# Designing a minibinder against a methyltransferase-regulator protein

The target comes from a Planctomycetia site-specific DNA-methyltransferase (cytosine-specific)-transcriptional regulator and may represent a single domain.

Target sequence: MVGKLDGMLRVGEAAEYLSVTSETLRNWDRSGRLVPTRHPVTGYRYYRQEDLDAFLAAIVAKREHE

Starting minibinder, 87 residues: ELLFALNIYDANGNPIIDIVGVLTKEEIKKVLEEHSDILEVFKKLKESGEVEYFKDEDGVERVAFNYKGETLRMEVSAVERVLKLLQ

A model of the two together, with the target as the first chain:
Amino acid sequence: MVGKLDGMLRVGEAAEYLSVTSETLRNWDRSGRLVPTRHPVTGYRYYRQEDLDAFLAAIVAKREHE
Amino acid sequence: ELLFALNIYDANGNPIIDIVGVLTKEEIKKVLEEHSDILEVFKKLKESGEVEYFKDEDGVERVAFNYKGETLRMEVSAVERVLKLLQ
Repeated sequence: MVGKLDGMLRVGEAAEYLSVTSETLRNWDRSGRLVPTRHPVTGYRYYRQEDLDAFLAAIVAKREHE
Repeated sequence: ELLFALNIYDANGNPIIDIVGVLTKEEIKKVLEEHSDILEVFKKLKESGEVEYFKDEDGVERVAFNYKGETLRMEVSAVERVLKLLQ
């Protein structure tokens, strides 16, 4: 019954995907920079891969103008 | 350029090292050199087996080690990245 949000990554999986840490993702959630979807029953953090890709692209674009 | 994160925190969850950003390899090396004291202690303790692995409430694996009498914690996924960069 685990993993019912199809195509979404749990916080640990999202951290591995971005090569960051779950603590980084929790900080970004608290600051409103990257807000997860919450499981409606458990409240656990889930991330859509397209949202992760878009966030990474935005960070990279901001860096590249230096 | 790589998205890079290094988070080391104490037993209460206070950040000791809290770094995240898109960095060049040279910038990552500078960051690791700036924190080499803690990282070299961790490397030695890991090699000797003097670290503790555990899972948090979200099932994320973490590792704890002693630095100057304090218990510090780091995520297991970050361990391999840090050790490769210290080679």

The target site is largely helical. It offers a hydroxyl-rich stretch from Ser19 to Thr24 that includes acidic Glu23, the basic side chains of Arg26 and Arg45, and hydrophobic residues such as Val20, Trp28 and Leu56.

However plausible they seem, all structures and binding effects here are computed predictions, not measurements.

## Valine 60 to alanine

Problem: What happens when binder Val60, in strand 4, shrinks to alanine?

Solution: The design ranks lower than the start. Neither can be placed reliably on the target, so contacts cannot explain the difference. Valine stays.

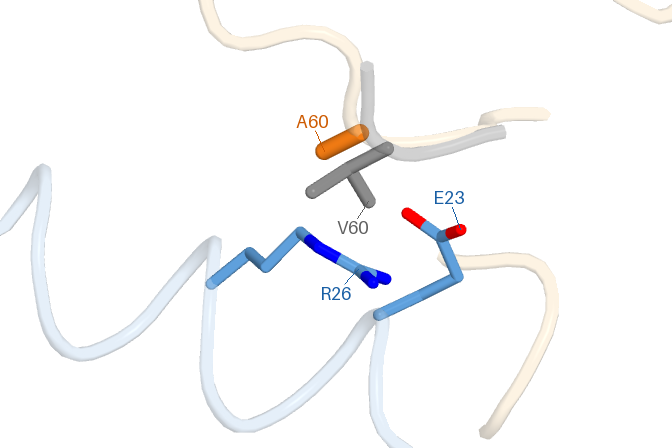
Valine 60 to alanine, with the old binder overlaid on the new pose: old side chain gray, new orange, and target Glu23 and Arg26 blue. These views use one predicted model apiece and draw its polar contacts as dashes; some don't hold up in repeat predictions, and the text doesn't count them.

## Alanine 5 to serine

Problem: Serine adds a hydroxyl to binder Ala5 in strand 1. Does it matter?

Solution: The mutation is expected to enhance affinity and is kept. A well-defined pose emerges, with Ser5 resting against target Val20 and Thr24. It hydrogen bonds to target Thr21 and Thr24, and backbone to backbone with Ser19. The hydroxyl probably helps fix the strand along this polar stretch.

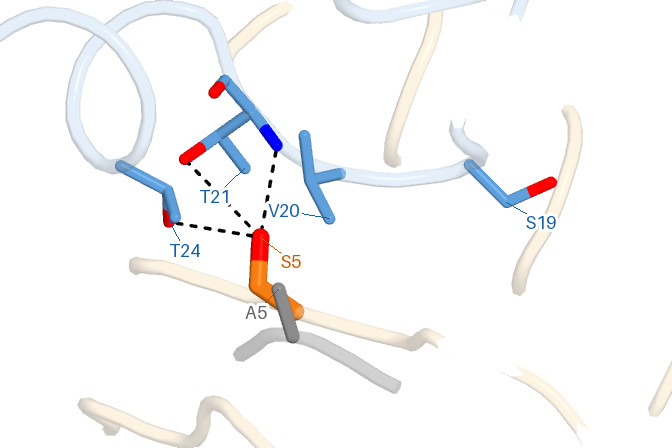
Alanine 5 to serine, with target Ser19, Val20, Thr21 and Thr24.

## Aspartate 58 to glutamate

Problem: What if binder loop residue Asp58 becomes glutamate, equally charged but longer?

Solution: The modelled interaction gets stronger, and Glu58 is carried forward. Both acids touch target Val11 and form salt bridges with Arg26 and Arg45. Glutamate trades packing against Arg26 for Tyr44 and adds backbone-mediated hydrogen bonds with target Arg10 and Arg45, while binder Glu57 gains one with Tyr44. The extra reach seems to seat the loop better.

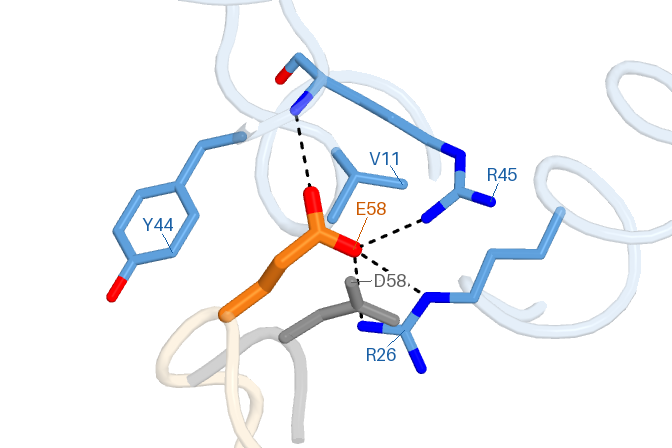
Aspartate 58 to glutamate, with target Val11, Arg26, Tyr44 and Arg45.

## Arginine 81 to aspartate

Problem: How does reversing the charge of binder Arg81, in helix 2, play out?

Solution: Aspartate is disfavored by the calculation, so arginine remains. Arg81 lies against target Ser19 and Val20 and hydrogen bonds to the latter's backbone. Aspartate, short and unable to donate that bond, makes no lasting contact. Binder Ser5 also loses its packing against target Thr24.

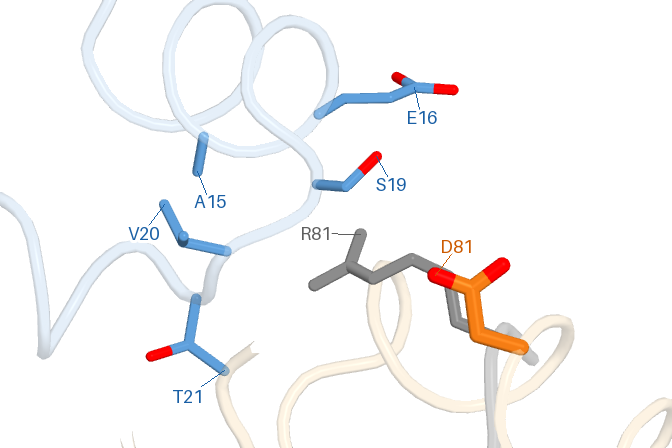
Arginine 81 to aspartate, with target Glu16, Ser19 and Val20.

## Asparagine 7 to aspartate

Problem: Suppose binder Asn7, in strand 1, becomes the similarly shaped aspartate. What follows?

Solution: The ranking hardly moves, and Asn7 stays. Asparagine hydrogen bonds to target Thr21 and Thr24. Aspartate keeps the first bond and touches target Glu23, while binder Glu1 meets target Arg63. Gains and losses may cancel.

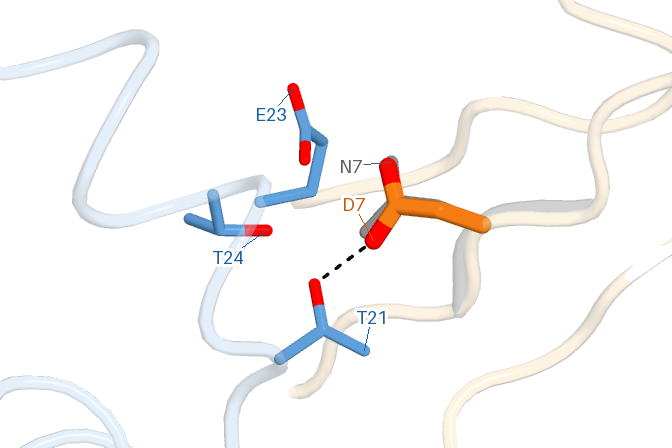
Asparagine 7 to aspartate, with target Thr21, Glu23 and Thr24.

## Glutamate 50 to lysine

Problem: What does a positive charge do in place of binder loop residue Glu50?

Solution: Predicted affinity is about the same, and the mutation is set aside. Neither residue consistently touches the target, which probably explains the indifference.

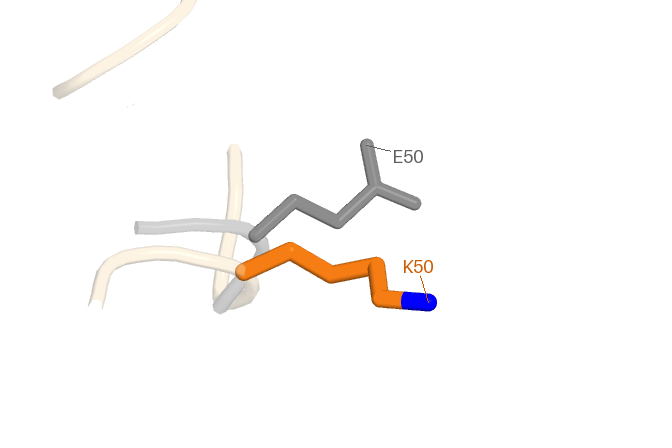
Glutamate 50 to lysine, with no target residue near enough to draw.

## Glutamate 75 to serine

Problem: How does the design fare with a small, neutral serine replacing binder Glu75 in strand 5?

Solution: It ranks far lower, so glutamate stays. Glu75 sits against target Thr21 and Ser22, hydrogen bonding to both the side chain and backbone of Ser22. With serine there is no dependable pose, suggesting that the carboxylate is an anchor.

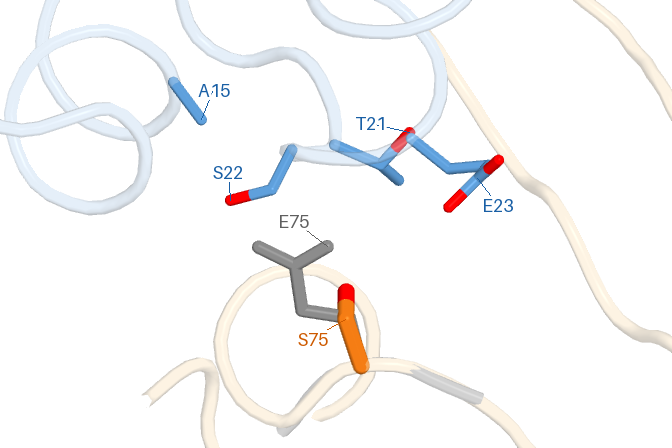
Glutamate 75 to serine, overlaid on the earlier pose, with target Thr21, Ser22 and Glu23.

## Leucine 3 to tyrosine

Problem: What comes of putting aromatic tyrosine in place of binder Leu3 in strand 1?

Solution: This is expected to reduce affinity sharply, and leucine is retained. Leu3 nestles against target Leu18, Val20 and Leu56, whereas the tyrosine design cannot be placed with confidence. A rigid ring with a polar tip may fit this hydrophobic patch poorly.

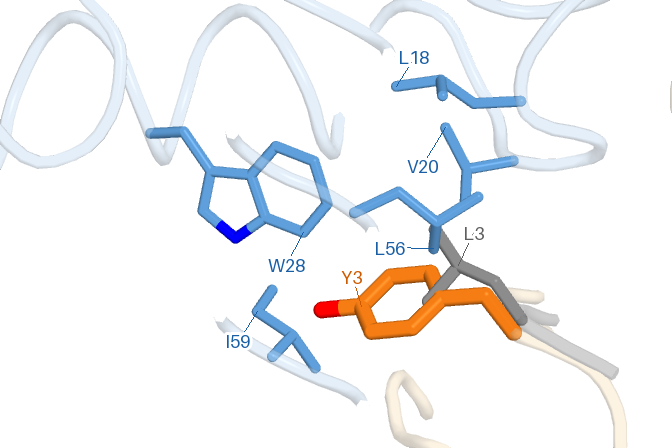
Leucine 3 to tyrosine, with target Leu18, Val20, Trp28, Leu56 and Ile59.

## Valine 20 to tyrosine

Problem: And what does tyrosine do at the binder's own Val20, in strand 2?

Solution: The modelled interaction gets weaker, so valine stays. Both residues touch target Thr24, and tyrosine also reaches Trp28. These contacts do not explain the decline, but they show that touching more need not help.

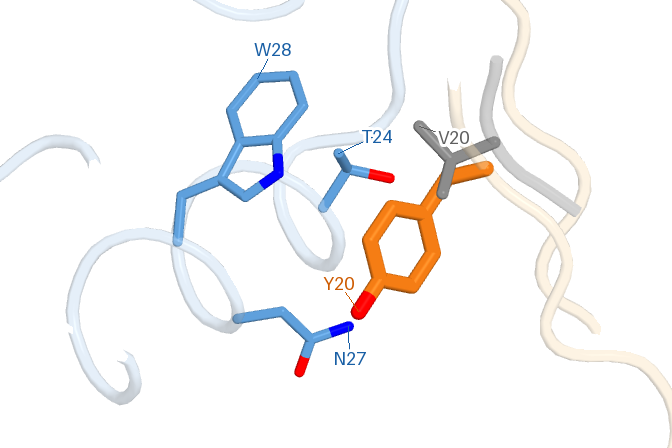
Binder valine 20 to tyrosine, with target Thr24, Asn27 and Trp28.

## Arginine 62 to asparagine

Problem: Binder Arg62, in strand 4, becomes shorter, neutral asparagine. Which way does the ranking go?

Solution: It ranks higher, becoming the best design so far. Arginine forms a salt bridge with target Glu23 but also lies near positive Arg26, while asparagine has no persistent contact. Relief from repulsion plausibly outweighs the lost bridge.

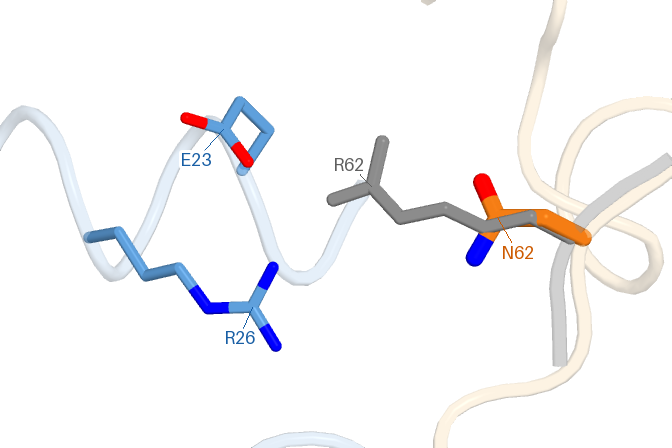
Arginine 62 to asparagine, with target Glu23 and Arg26.

## Glutamate 75 to aspartate

Problem: What if binder Glu75 keeps its charge but loses one methylene?

Solution: The calculation disfavors aspartate, and it is dropped. Glutamate now hydrogen bonds to the backbones of target Ser22 and Glu23. Aspartate loses the Glu23 bond and the packing against Ser22. Reach apparently matters more than escaping Glu23's like charge or gaining contacts elsewhere.

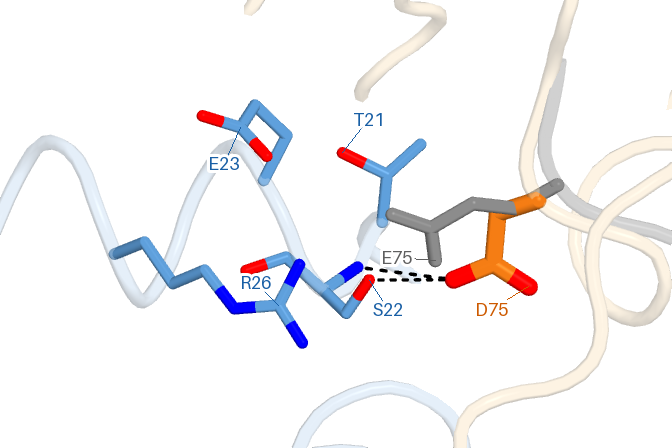
Glutamate 75 to aspartate, with target Thr21, Ser22, Glu23 and Arg26.

## Valine 20 to alanine

Problem: What is the effect of trimming binder Val20 to alanine?

Solution: The design ranks about level with the best design so far, which keeps valine. Alanine still touches target Thr24, so a small side chain appears sufficient.

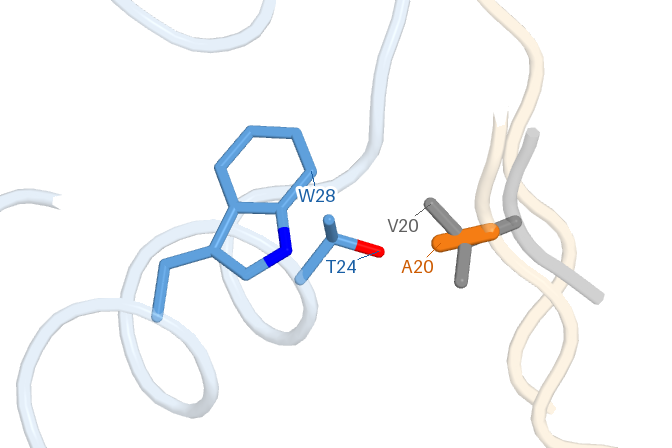
Binder valine 20 to alanine, with target Thr24 and Trp28.

## Phenylalanine 4 to methionine

Problem: How does flexible methionine compare with binder Phe4 in strand 1?

Solution: The calculation has no clear preference, and Phe4 remains. Either residue only grazes target Ser19 and Val20. Elsewhere, binder Val20 gains contact with target Trp28 as binder Leu3 loses target Leu18, with little apparent net effect.

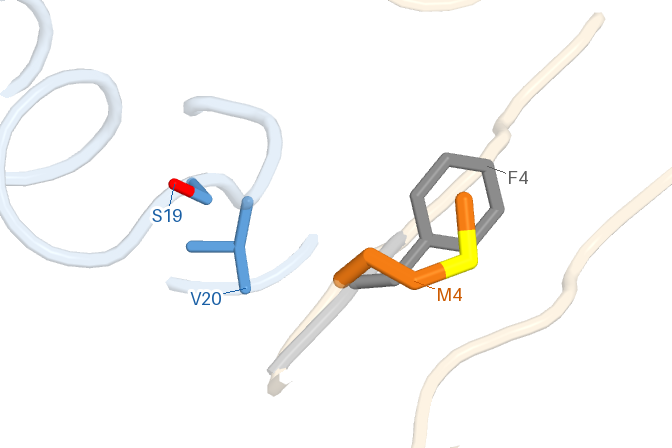
Phenylalanine 4 to methionine, with target Ser19 and Val20.

## Glutamate 1 to serine

Problem: Does anything change when the binder's N-terminal Glu1 becomes serine?

Solution: Serine is favored by the calculation and is adopted. Glu1 lies near another acid, target Glu64, whereas Ser1 makes no stable contact. The likely benefit is removal of repulsion.

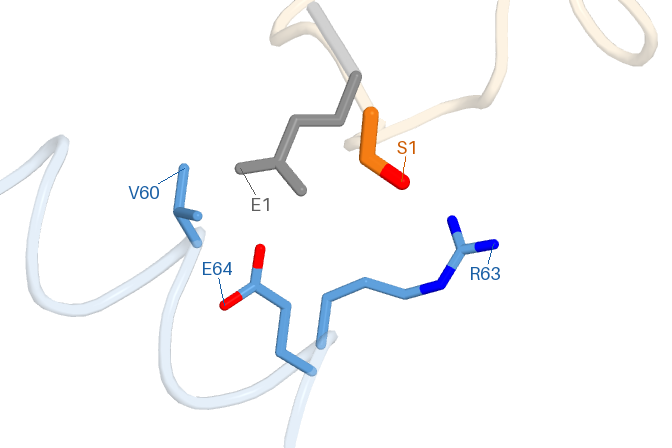
Glutamate 1 to serine, with target Val60, Arg63 and Glu64.

## Aspartate 18 to glutamine

Problem: What happens when binder Asp18, in strand 2, becomes longer, uncharged glutamine?

Solution: The modelled interaction is essentially unchanged, so Asp18 stays. Aspartate has no regular partner on the target, and glutamine merely brushes Asn27, probably too lightly to matter.

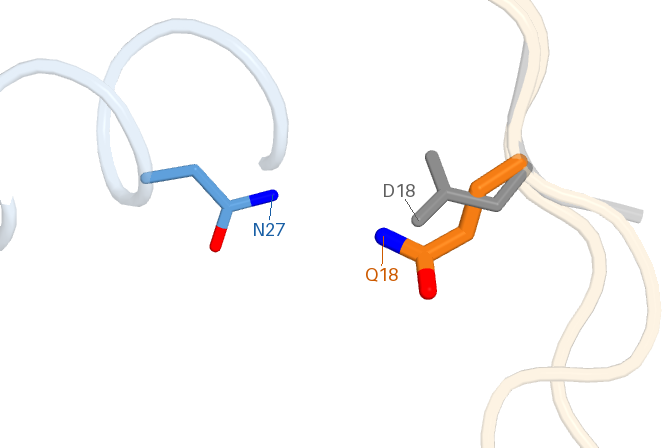
Aspartate 18 to glutamine, with target Asn27.

## Glutamate 75 to aspartate, alongside Ser1

Problem: With binder Ser1 in place, how does shortening Glu75 fare?

Solution: It is again expected to reduce affinity, and Glu75 stays. Aspartate keeps its packing against target Ser22 this time but still misses the Glu23 backbone, and binder Ser5 loses a hydrogen bond to target Thr21. The backbone bond, lost in both aspartate designs, is a likely cause.

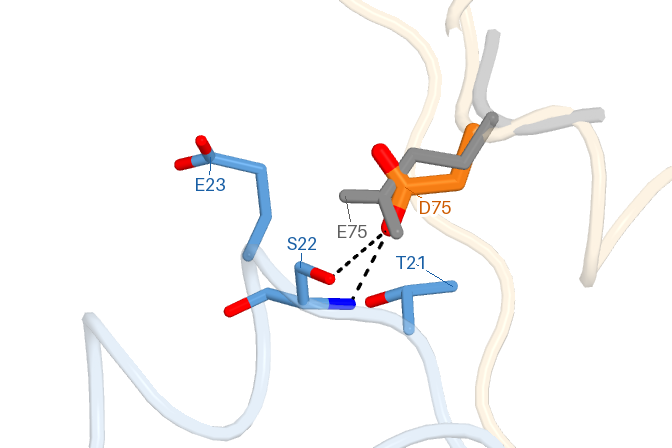
Glutamate 75 to aspartate, with target Thr21, Ser22 and Glu23.

## Asparagine 7 to aspartate, alongside Ser1 and Asn62

Problem: Now that the binder carries Ser1 and Asn62, what does aspartate do at position 7?

Solution: The ranking is about the same, and asparagine is retained. Both residues touch target Thr21 and hydrogen bond to Thr21 and Thr24. Threonine hydroxyls can partner either an amide or a carboxylate, which may explain the tolerance.

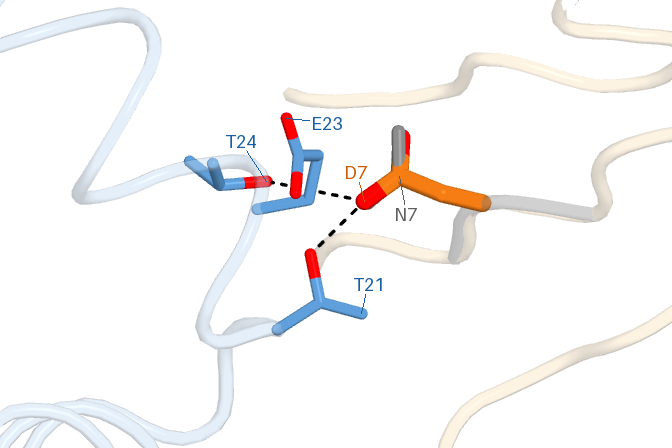
Asparagine 7 to aspartate, with target Thr21, Glu23 and Thr24.

## What this target wants from a binder

The best design overall combines alanine 5 to serine, aspartate 58 to glutamate, arginine 62 to asparagine and glutamate 1 to serine. It ranks far higher than the start, and its interface is predicted with confidence.

Final sequence: SLLFSLNIYDANGNPIIDIVGVLTKEEIKKVLEEHSDILEVFKKLKESGEVEYFKDEEGVENVAFNYKGETLRMEVSAVERVLKLLQ

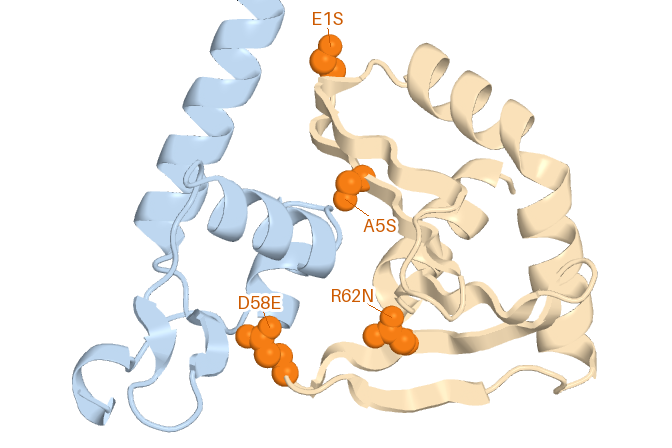
The whole complex, with the target pale blue, the binder pale orange and the mutated side chains as orange spheres.

The predictions favor hydrogen-bond partners for the target's Ser19 to Thr24 stretch: a small hydroxyl at binder position 5, an amide or acid at 7, glutamate's full reach at 75 and arginine at 81. They also favor leucine at binder position 3, which ends up against target Val20, Trp28 and Leu56, and glutamate at 58 for target Arg26 and Arg45. Binder Asp56 and Glu27 add modelled salt bridges to target Arg26 and Arg63, respectively, though no mutation tests them.

The calculation disfavors tyrosine at binder positions 3 and 20, shorter residues at 75, aspartate at 81 and, in the starting design, alanine at 60. It prefers neutral residues at 1 and 62, where the original charges sit near like charges on the target. Removing a repulsion there appears worthwhile even when no new contact takes its place.